The target is methylated-DNA--[protein]-cysteine S-methyltransferase, a DNA repair protein, from Methanosarcinaceae. Its site is a largely hydrophobic face of the N-terminal helix, together with neighboring loops and part of a helix near the C-terminus.

Target sequence: MSTVRIDLLCQDFVKYISGRKRDFSEYDLDLSHLTEFEQMVLNETREIPYGETITYSELAKRIKKPRASQAVGKVLSKNPYPIVIPCHRVVSKSGLGGFGGGFNPQKLEEKKKLIELEKNYKKDKI

The starting design, a 70-residue minibinder: QSRRLTPDIHEVLRYMTEFLLAIERLDIEELERWGRELLSILNDMHEAGGPTRRTRRRFRRLLREIRAEQ

Predicted structure:
Amino acid sequence: MSTVRIDLLCQDFVKYISGRKRDFSEYDLDLSHLTEFEQMVLNETREIPYGETITYSELAKRIKKPRASQAVGKVLSKNPYPIVIPCHRVVSKSGLGGFGGGFNPQKLEEKKKLIELEKNYKKDKI
Amino acid sequence: QSRRLTPDIHEVLRYMTEFLLAIERLDIEELERWGRELLSILNDMHEAGGPTRRTRRRFRRLLREIRAEQ
């Protein structure tokens, strides 16, 4: 049973897809069944601000594992909480994600849509 | 204890990601309209304690409407 307030998550998601800036970092997620490395990757990914992107190698550098960018990509391809953990904000140097073998076409399309949505957000006037 | 959530968060996120994949254009007004229907479906799933035949049918219909209108 999830400890996340699903009704709040759904409301935040509707606001997010309508172009309003939303940050899902307030939700407590169960990562306890993941390795320490996987938790480091996912937790650092949660720190990437809305509308920004970083590369896999920069994320690896931030977790003090600068030679682990392929391993970072593998963790992110298996992200158990898409959208809430914003793996779409991690890209390759050559674009959205010349993401070798671990990324299917549907994930690349989703990633592009989320990045484009965040680039085009409407400023919240309230 | 506060409100218990009976659909697994993974099921909710799966619906959300399938919804996003069905959208070919990011027209904000259409996204708000379709998102409200998605929210209604997810709220019904929550009230029922999980996915039902009715909520699955409503979700498939929503995806068909999105694809047809694009």

Binder helix 1 lays Ile9, Val12, Met16, Phe19 and Leu20 along target Ile6, Leu9, Cys10, Phe13 and Ile17, while its His10 and Leu13 meet the target loop around Tyr81. From helix 2, binder Leu38, Leu39 and Leu42 add packing around target Cys10, Phe13 and Val14. All structures and outcomes here are computed predictions, plausible but untested by experiment.

The L42I design is disfavored by the calculation relative to the start. Binder Leu42 rests on target Cys10, and with isoleucine the model finds no reliable placement for the binder. Branching closer to the backbone may suit this helical position poorly.

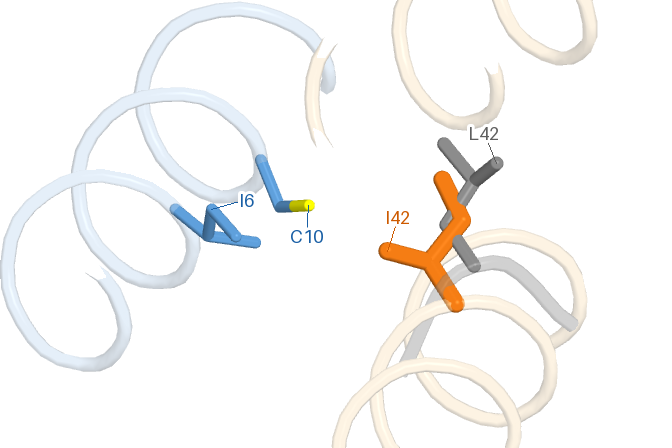
L42I beside target Ile6 and Cys10, with the old side chain in gray, the new one in orange and target residues in blue. These views use one predicted model apiece and draw its polar contacts as dashes; some don't hold up in repeat predictions, and the text doesn't count them.

Combining I9N, M16F and L38I is also disfavored. In the parent, meaning the best design so far, binder Ile9 sits among target Val4, Ile6, Leu9 and Tyr81, while binder Met16 and Leu38 share target Phe13. The new complex is too uncertain to read. A polar amide in a greasy patch is a plausible cost, though any of the edits could be responsible.

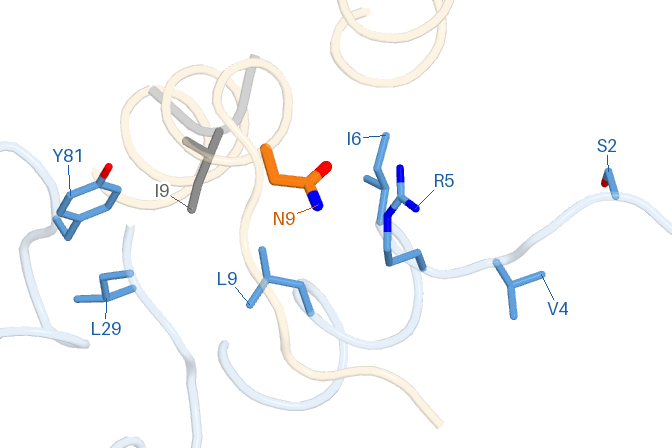
I9N with target Val4, Ile6, Leu9 and Tyr81.

The calculation disfavors R3A, H10F and L26I together, and gives no dependable pose. In the parent, binder Arg3 has no lasting contact, His10 hydrogen-bonds to the backbone of target Pro80, and the binder's loop residue Leu26 touches target Leu117. Phenylalanine cannot make that hydrogen bond, which may be part of the penalty.

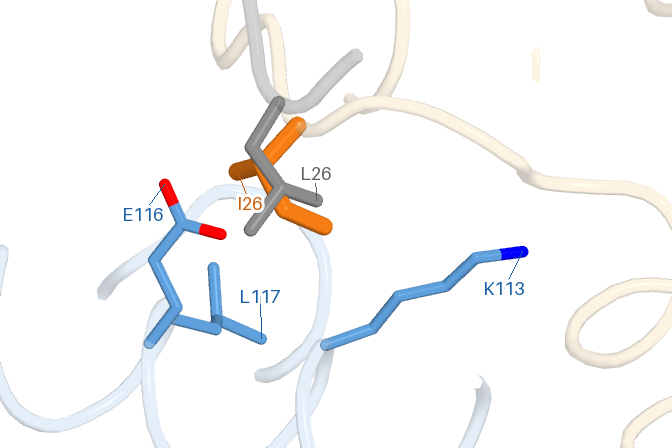
L26I near target Lys113, Glu116 and Leu117.

L20V is strongly favored by the calculation and becomes the parent. Late in binder helix 1, valine keeps leucine's contacts with target Phe13 and Leu114, although the backbone hydrogen bond to target Lys113 goes. Binder Thr17 now reaches target Ile83. The shorter side chain probably lets the helix settle more comfortably against this surface.

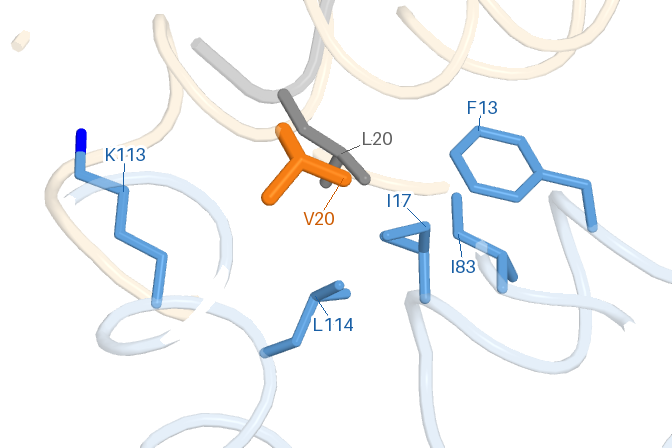
L20V among target Phe13, Ile17, Ile83, Lys113 and Leu114.

A design with L5G, M16L and L39E is favored, and all three edits carry forward. Binder position 5, in the N-terminal loop, has no stable contact before or after. Leu16 covers target Leu9, Cys10 and Phe13 as methionine did, and binder position 39 keeps target Cys10 while trading Gln11 for Asp7. The binder shifts, so that its Thr17 hydrogen-bonds to the backbone of target Pro82 and its His10 loses the bond to target Pro80. This design alone cannot say which edit helps.

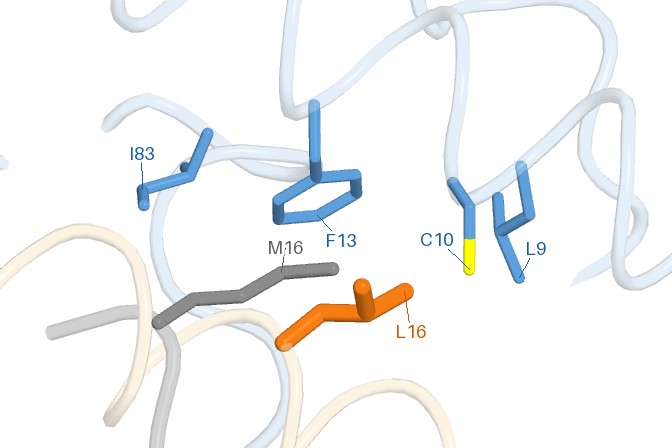
M16L against target Leu9, Cys10, Phe13 and Ile83.

E39S leaves the calculation essentially indifferent, so the parent keeps glutamate. Serine in helix 2 still touches target Cys10 and hydrogen-bonds to target Asp7, while binder Val20 loses target Tyr16. Replacing an acid beside another acid with a hydrogen-bond donor looks attractive, but brings no clear benefit here.

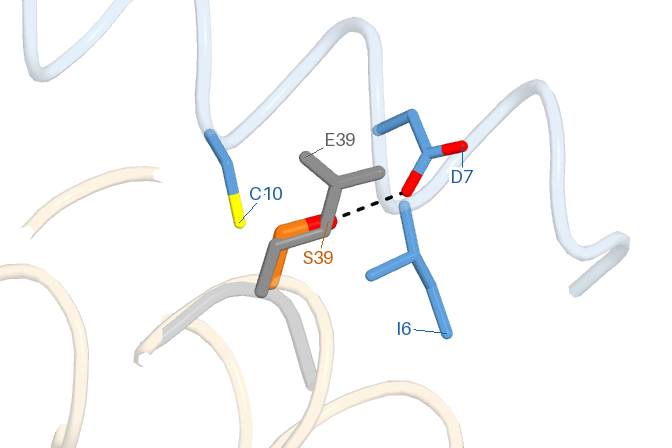
E39S beside target Ile6, Asp7 and Cys10.

With L26F, the design is strongly disfavored. Binder Leu26, between helices 1 and 2, lies against target Ile17 and Ser18 in this parent, whereas phenylalanine finds no steady partner. The pose moves, and binder Leu21 loses both target Leu114 and its backbone hydrogen bond to target Lys113. The ring may be too bulky for the place leucine occupies.

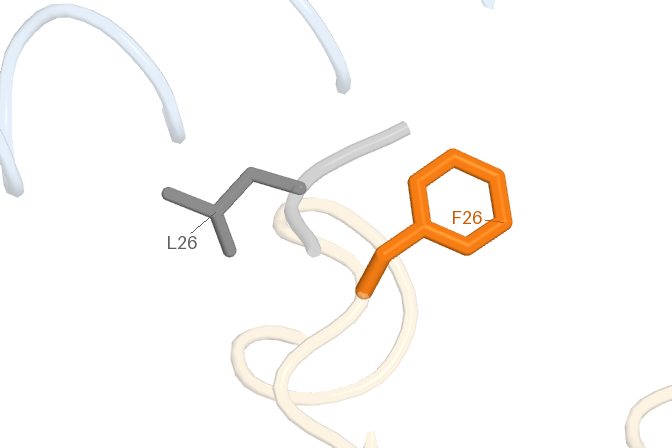
L26F, with the old binder laid onto the new pose and no target residue close enough to draw.

The reversion L16M is disfavored by the calculation. Both side chains touch target Leu9, Cys10 and Phe13, so the local contacts do not explain the difference, though binder Leu26 loses target Ile17. This single edit does isolate a preference for leucine, perhaps because it fills the space with less flexibility than methionine.

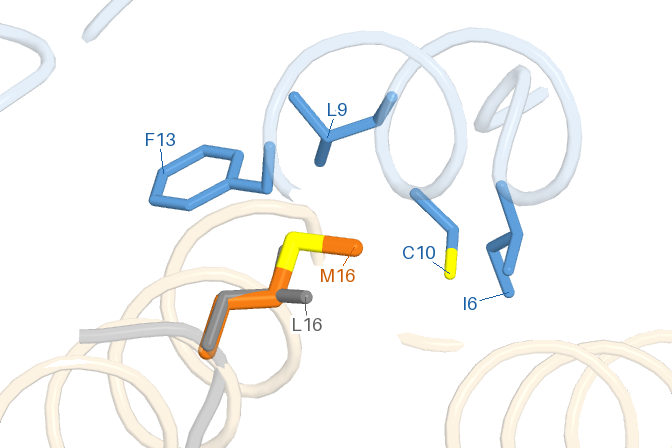
L16M with target Ile6, Leu9, Cys10 and Phe13.

Q1H, H10V and L21I as a set are strongly disfavored. Binder position 1 stays free, and Val10 keeps histidine's contact with target Tyr81. At the end of helix 1, Ile21 retains target Glu110 but gives up target Leu114 and the backbone bond to Lys113. The binder shifts, and its Thr17 loses the bond to target Pro82. Adding two beta-branched residues to one helix may disturb how it sits.

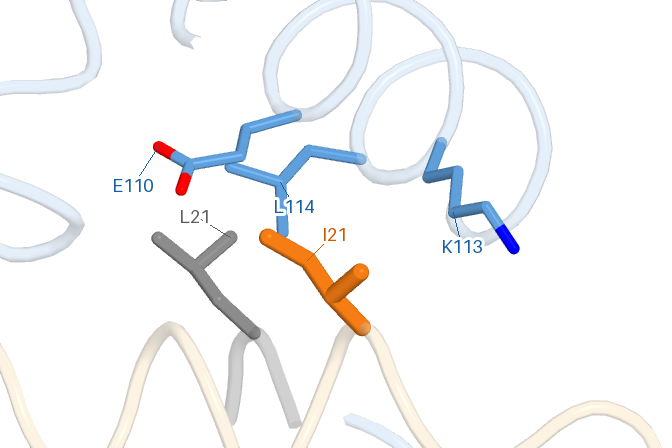
L21I facing target Glu110, Lys113 and Leu114.

G5L is neither favored nor disfavored, and the parent stays as it is. Unlike glycine, the restored leucine packs against target Tyr27 and Leu29, and its backbone pairs with those of target Asp28 and Asp30. Binder Arg3 joins the pairing, while binder Leu13 loses target Val84. The extra contacts bring no net gain, possibly because ordering a loose tail has a cost.

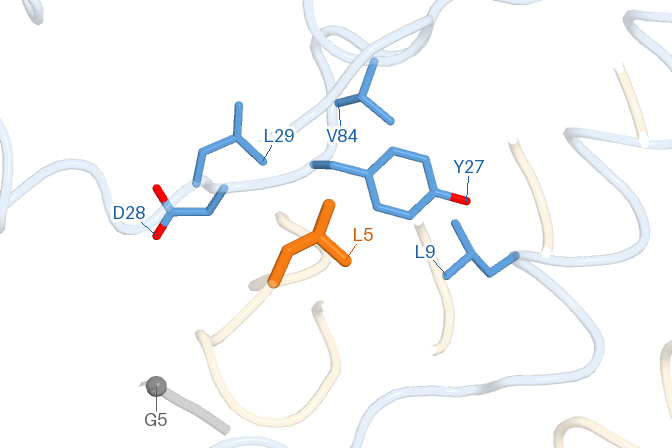
G5L near target Tyr27, Asp28, Leu29 and Val84, with the old binder laid onto the new pose.

The design carrying R3I, T17R and H46I is disfavored. Binder Ile3 reaches target Met1, and position 46 in helix 2 stays on target Ile6. Binder Arg17 gains target Ile83 and a salt bridge to Glu110, but lacks threonine's hydrogen bond to the target Pro82 backbone. As the pose shifts, binder Leu13 and Leu26 lose target Val84 and Ile17, respectively. These losses may outweigh the new charge pair.

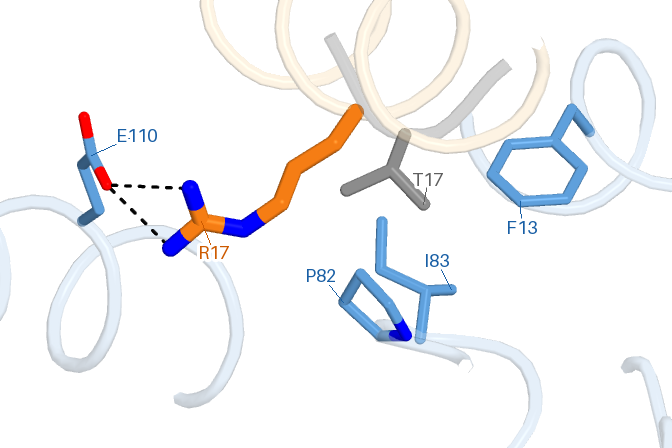
T17R among target Phe13, Pro82, Ile83 and Glu110.

The calculation strongly disfavors H10I, T17M and L42W, and cannot place this binder with confidence. In the parent, these positions contact target Tyr81, Pro82 and Ile6, respectively. Methionine removes threonine's hydroxyl and tryptophan adds considerable bulk to helix 2, either of which could upset the fit.

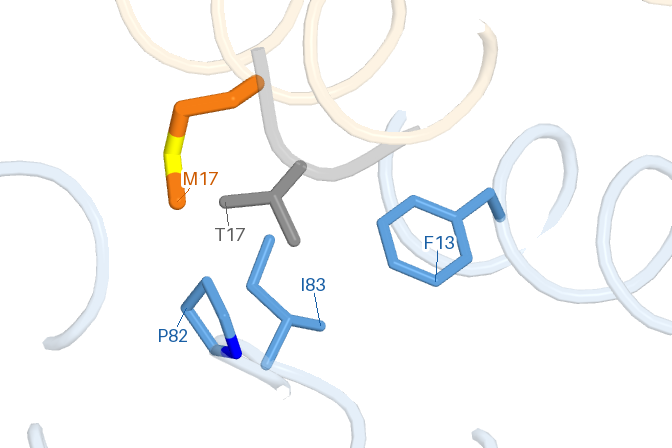
T17M beside target Phe13, Pro82 and Ile83.

T6L, E39F and L42W together are strongly disfavored as well, again without a trustworthy pose. The parent's Thr6 only grazes target Met1, while its Glu39 and Leu42 face target Ile6, Asp7 and Cys10. Two aromatic rings a turn apart may crowd that helix. L42W is common to this design and the previous one, which makes it suspect without isolating it.

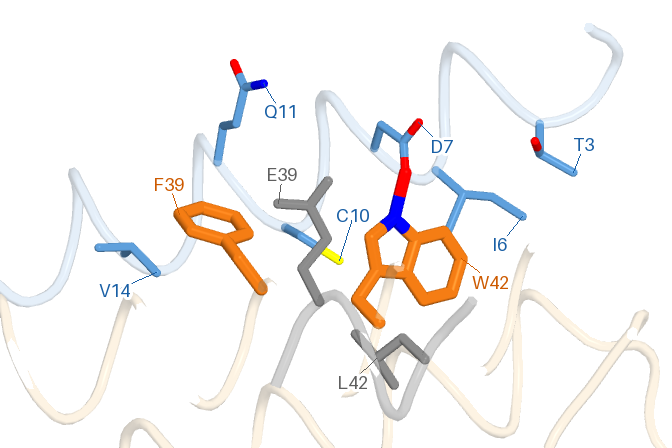
E39F and L42W opposite target Ile6, Asp7, Cys10, Gln11 and Val14.

G5L, L26P and E39S together are strongly favored, and this design becomes the parent. The pose shifts, and binder Leu5 nestles among target Val4, Tyr27, Leu29, Tyr81 and Val84, pairing its backbone with target Asp28 and Asp30. Binder Arg3 forms salt bridges with target Asp12 and Glu26. Binder Pro26 only brushes target Ile17 and Tyr121, Ser39 stays on target Cys10, and Thr17 lets go of target Pro82.

G5L and E39S are each neutral alone, so the gain points to proline or to the combination. Proline may stiffen the loop between the helices in a shape that lets the tail dock fully, but it is not tested alone.

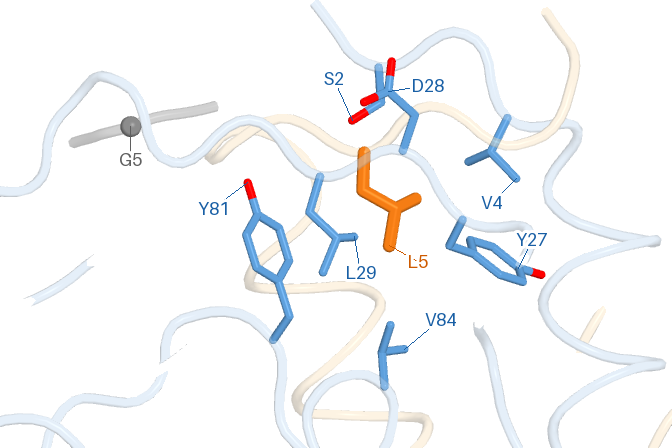
G5L among target Val4, Tyr27, Leu29, Tyr81 and Val84, with the old binder laid onto the new pose.

Introducing R3E, D8I and H46I is strongly disfavored by the calculation. Binder Glu3 loses arginine's salt bridges and its backbone pairing with target Asp28, as might be expected of an acid facing an acidic patch. Early in helix 1, Ile8 loses aspartate's hydrogen bonds to target Ser2, while binder Ile46 stays on target Ile6. Binder Arg4 and Leu5 also lose their bonds to target Asp28, suggesting that the tail is peeling away.

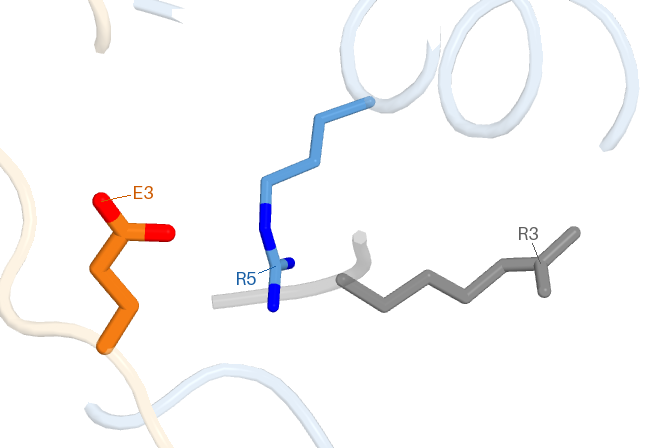
R3E near target Arg5, with the old binder laid onto the new pose.

R4H, D8W and I23E give a strongly disfavored design. Binder Arg4 pairs with the backbone of target Thr3 and forms a salt bridge with target Asp28, which histidine merely skims. Binder Trp8 loses the bonds to target Ser2. In the loop after helix 1, Glu23 gives up isoleucine's contact with target Ile17 and its backbone bond to target Lys113. Both ends of the helix thus appear less well anchored.

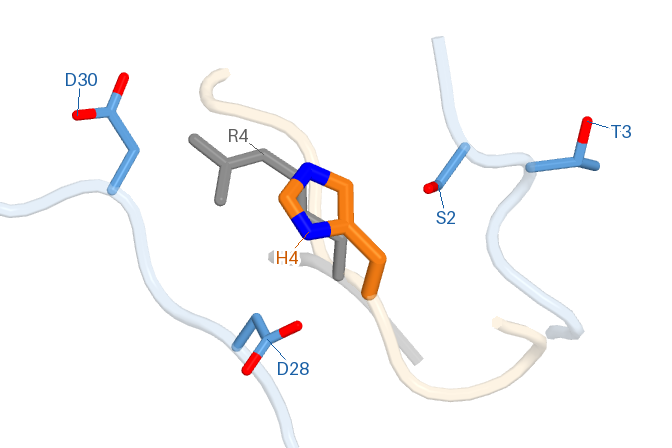
R4H with target Ser2, Thr3, Asp28 and Asp30.

The calculation rates L13I about level with the parent, and leucine is kept. In the middle of helix 1, isoleucine retains target Phe13 and Tyr81 and adds target Leu9 and Pro82. Binder Ile9 meanwhile trades target Tyr81 for Ile6, and binder Phe19 loses target Ile17. The packing seems to be redistributed without improving.

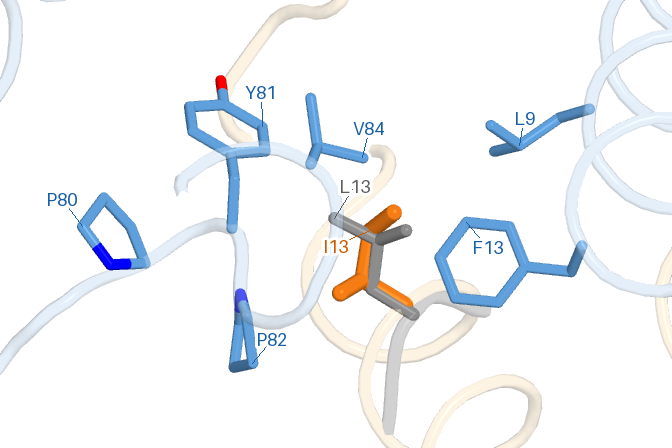
L13I among target Leu9, Phe13, Tyr81 and Pro82.

A design with S2Q, F19I and V20I is disfavored. Binder position 2 stays in glancing contact with the target's N-terminal residues, but Ile19 no longer reaches target Ile17. Where binder Val20 fits among target Phe13, Tyr16, Ile17 and Ile83, isoleucine keeps only Phe13. Given the earlier advantage of valine over leucine, this suggests a tight space, although the lost ring at position 19 may matter too.

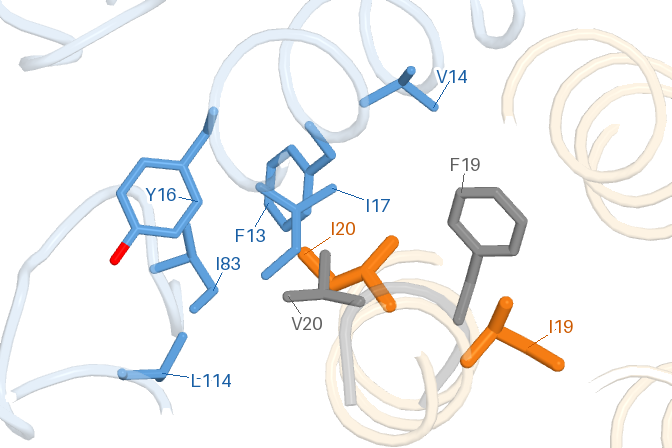
V20I and F19I against target Phe13, Tyr16, Ile17 and Ile83.

The calculation strongly disfavors F19H, L31V and N43Y. Binder His19 loses target Ile17. In helix 2, the shorter Val31 keeps target Ile17 but loses Val14, and Tyr43 scarcely meets target Ile6, where asparagine packed. The pose shifts, and binder Leu5 loses its backbone bonds to target Asp30 and Tyr81. Thinner packing along the helices may unsettle the tail, but no single edit can be blamed.

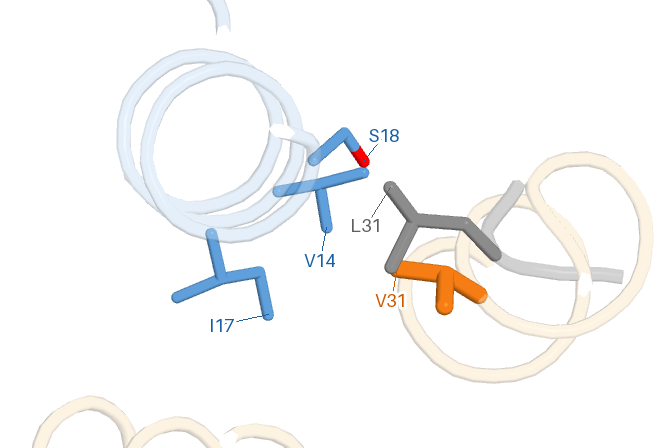
L31V beside target Val14, Ile17 and Ser18.

The best design overall is the one produced by G5L, L26P and E39S. It differs from the start by M16L, L20V, L26P and L39S, and the calculation strongly favors it over the start and models its interface with confidence.

Its sequence: QSRRLTPDIHEVLRYLTEFVLAIERPDIEELERWGRELSSILNDMHEAGGPTRRTRRRFRRLLREIRAEQ

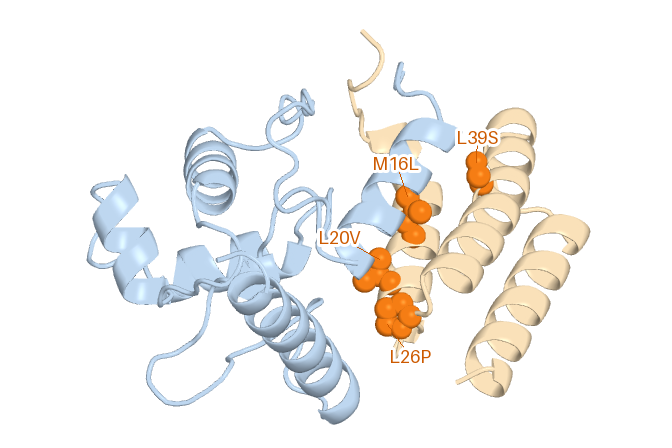
The whole final complex, with the target in pale blue, the binder in pale orange and side chains that differ from the start as orange spheres.

The predictions favor a binder that covers the target's Leu9, Cys10, Phe13 and Ile17 with closely sized hydrophobic side chains. Single edits support valine over leucine at binder position 20, leucine over methionine at 16 and leucine over isoleucine at 42, while position 13 accepts leucine or isoleucine. Combined edits suggest, less firmly, keeping binder Ile9, Phe19, Leu21, Ile23 and Leu31, along with the backbone bonds to target Lys113.

The favored binder also docks its tail along the target's acidic loop from Glu26 to Asp30. Binder Arg3 and Arg4 supply positive charge, Leu5 provides a hydrophobic anchor and backbone pairing, and Asp8 hydrogen-bonds to target Ser2. This arrangement is favored in the company of binder Pro26 and Ser39. The predictions argue against phenylalanine at binder position 26 and, from combined edits only, against large aromatics at 39, 42 and 43 or stripping the tail of its positive charges and hydrogen bonds.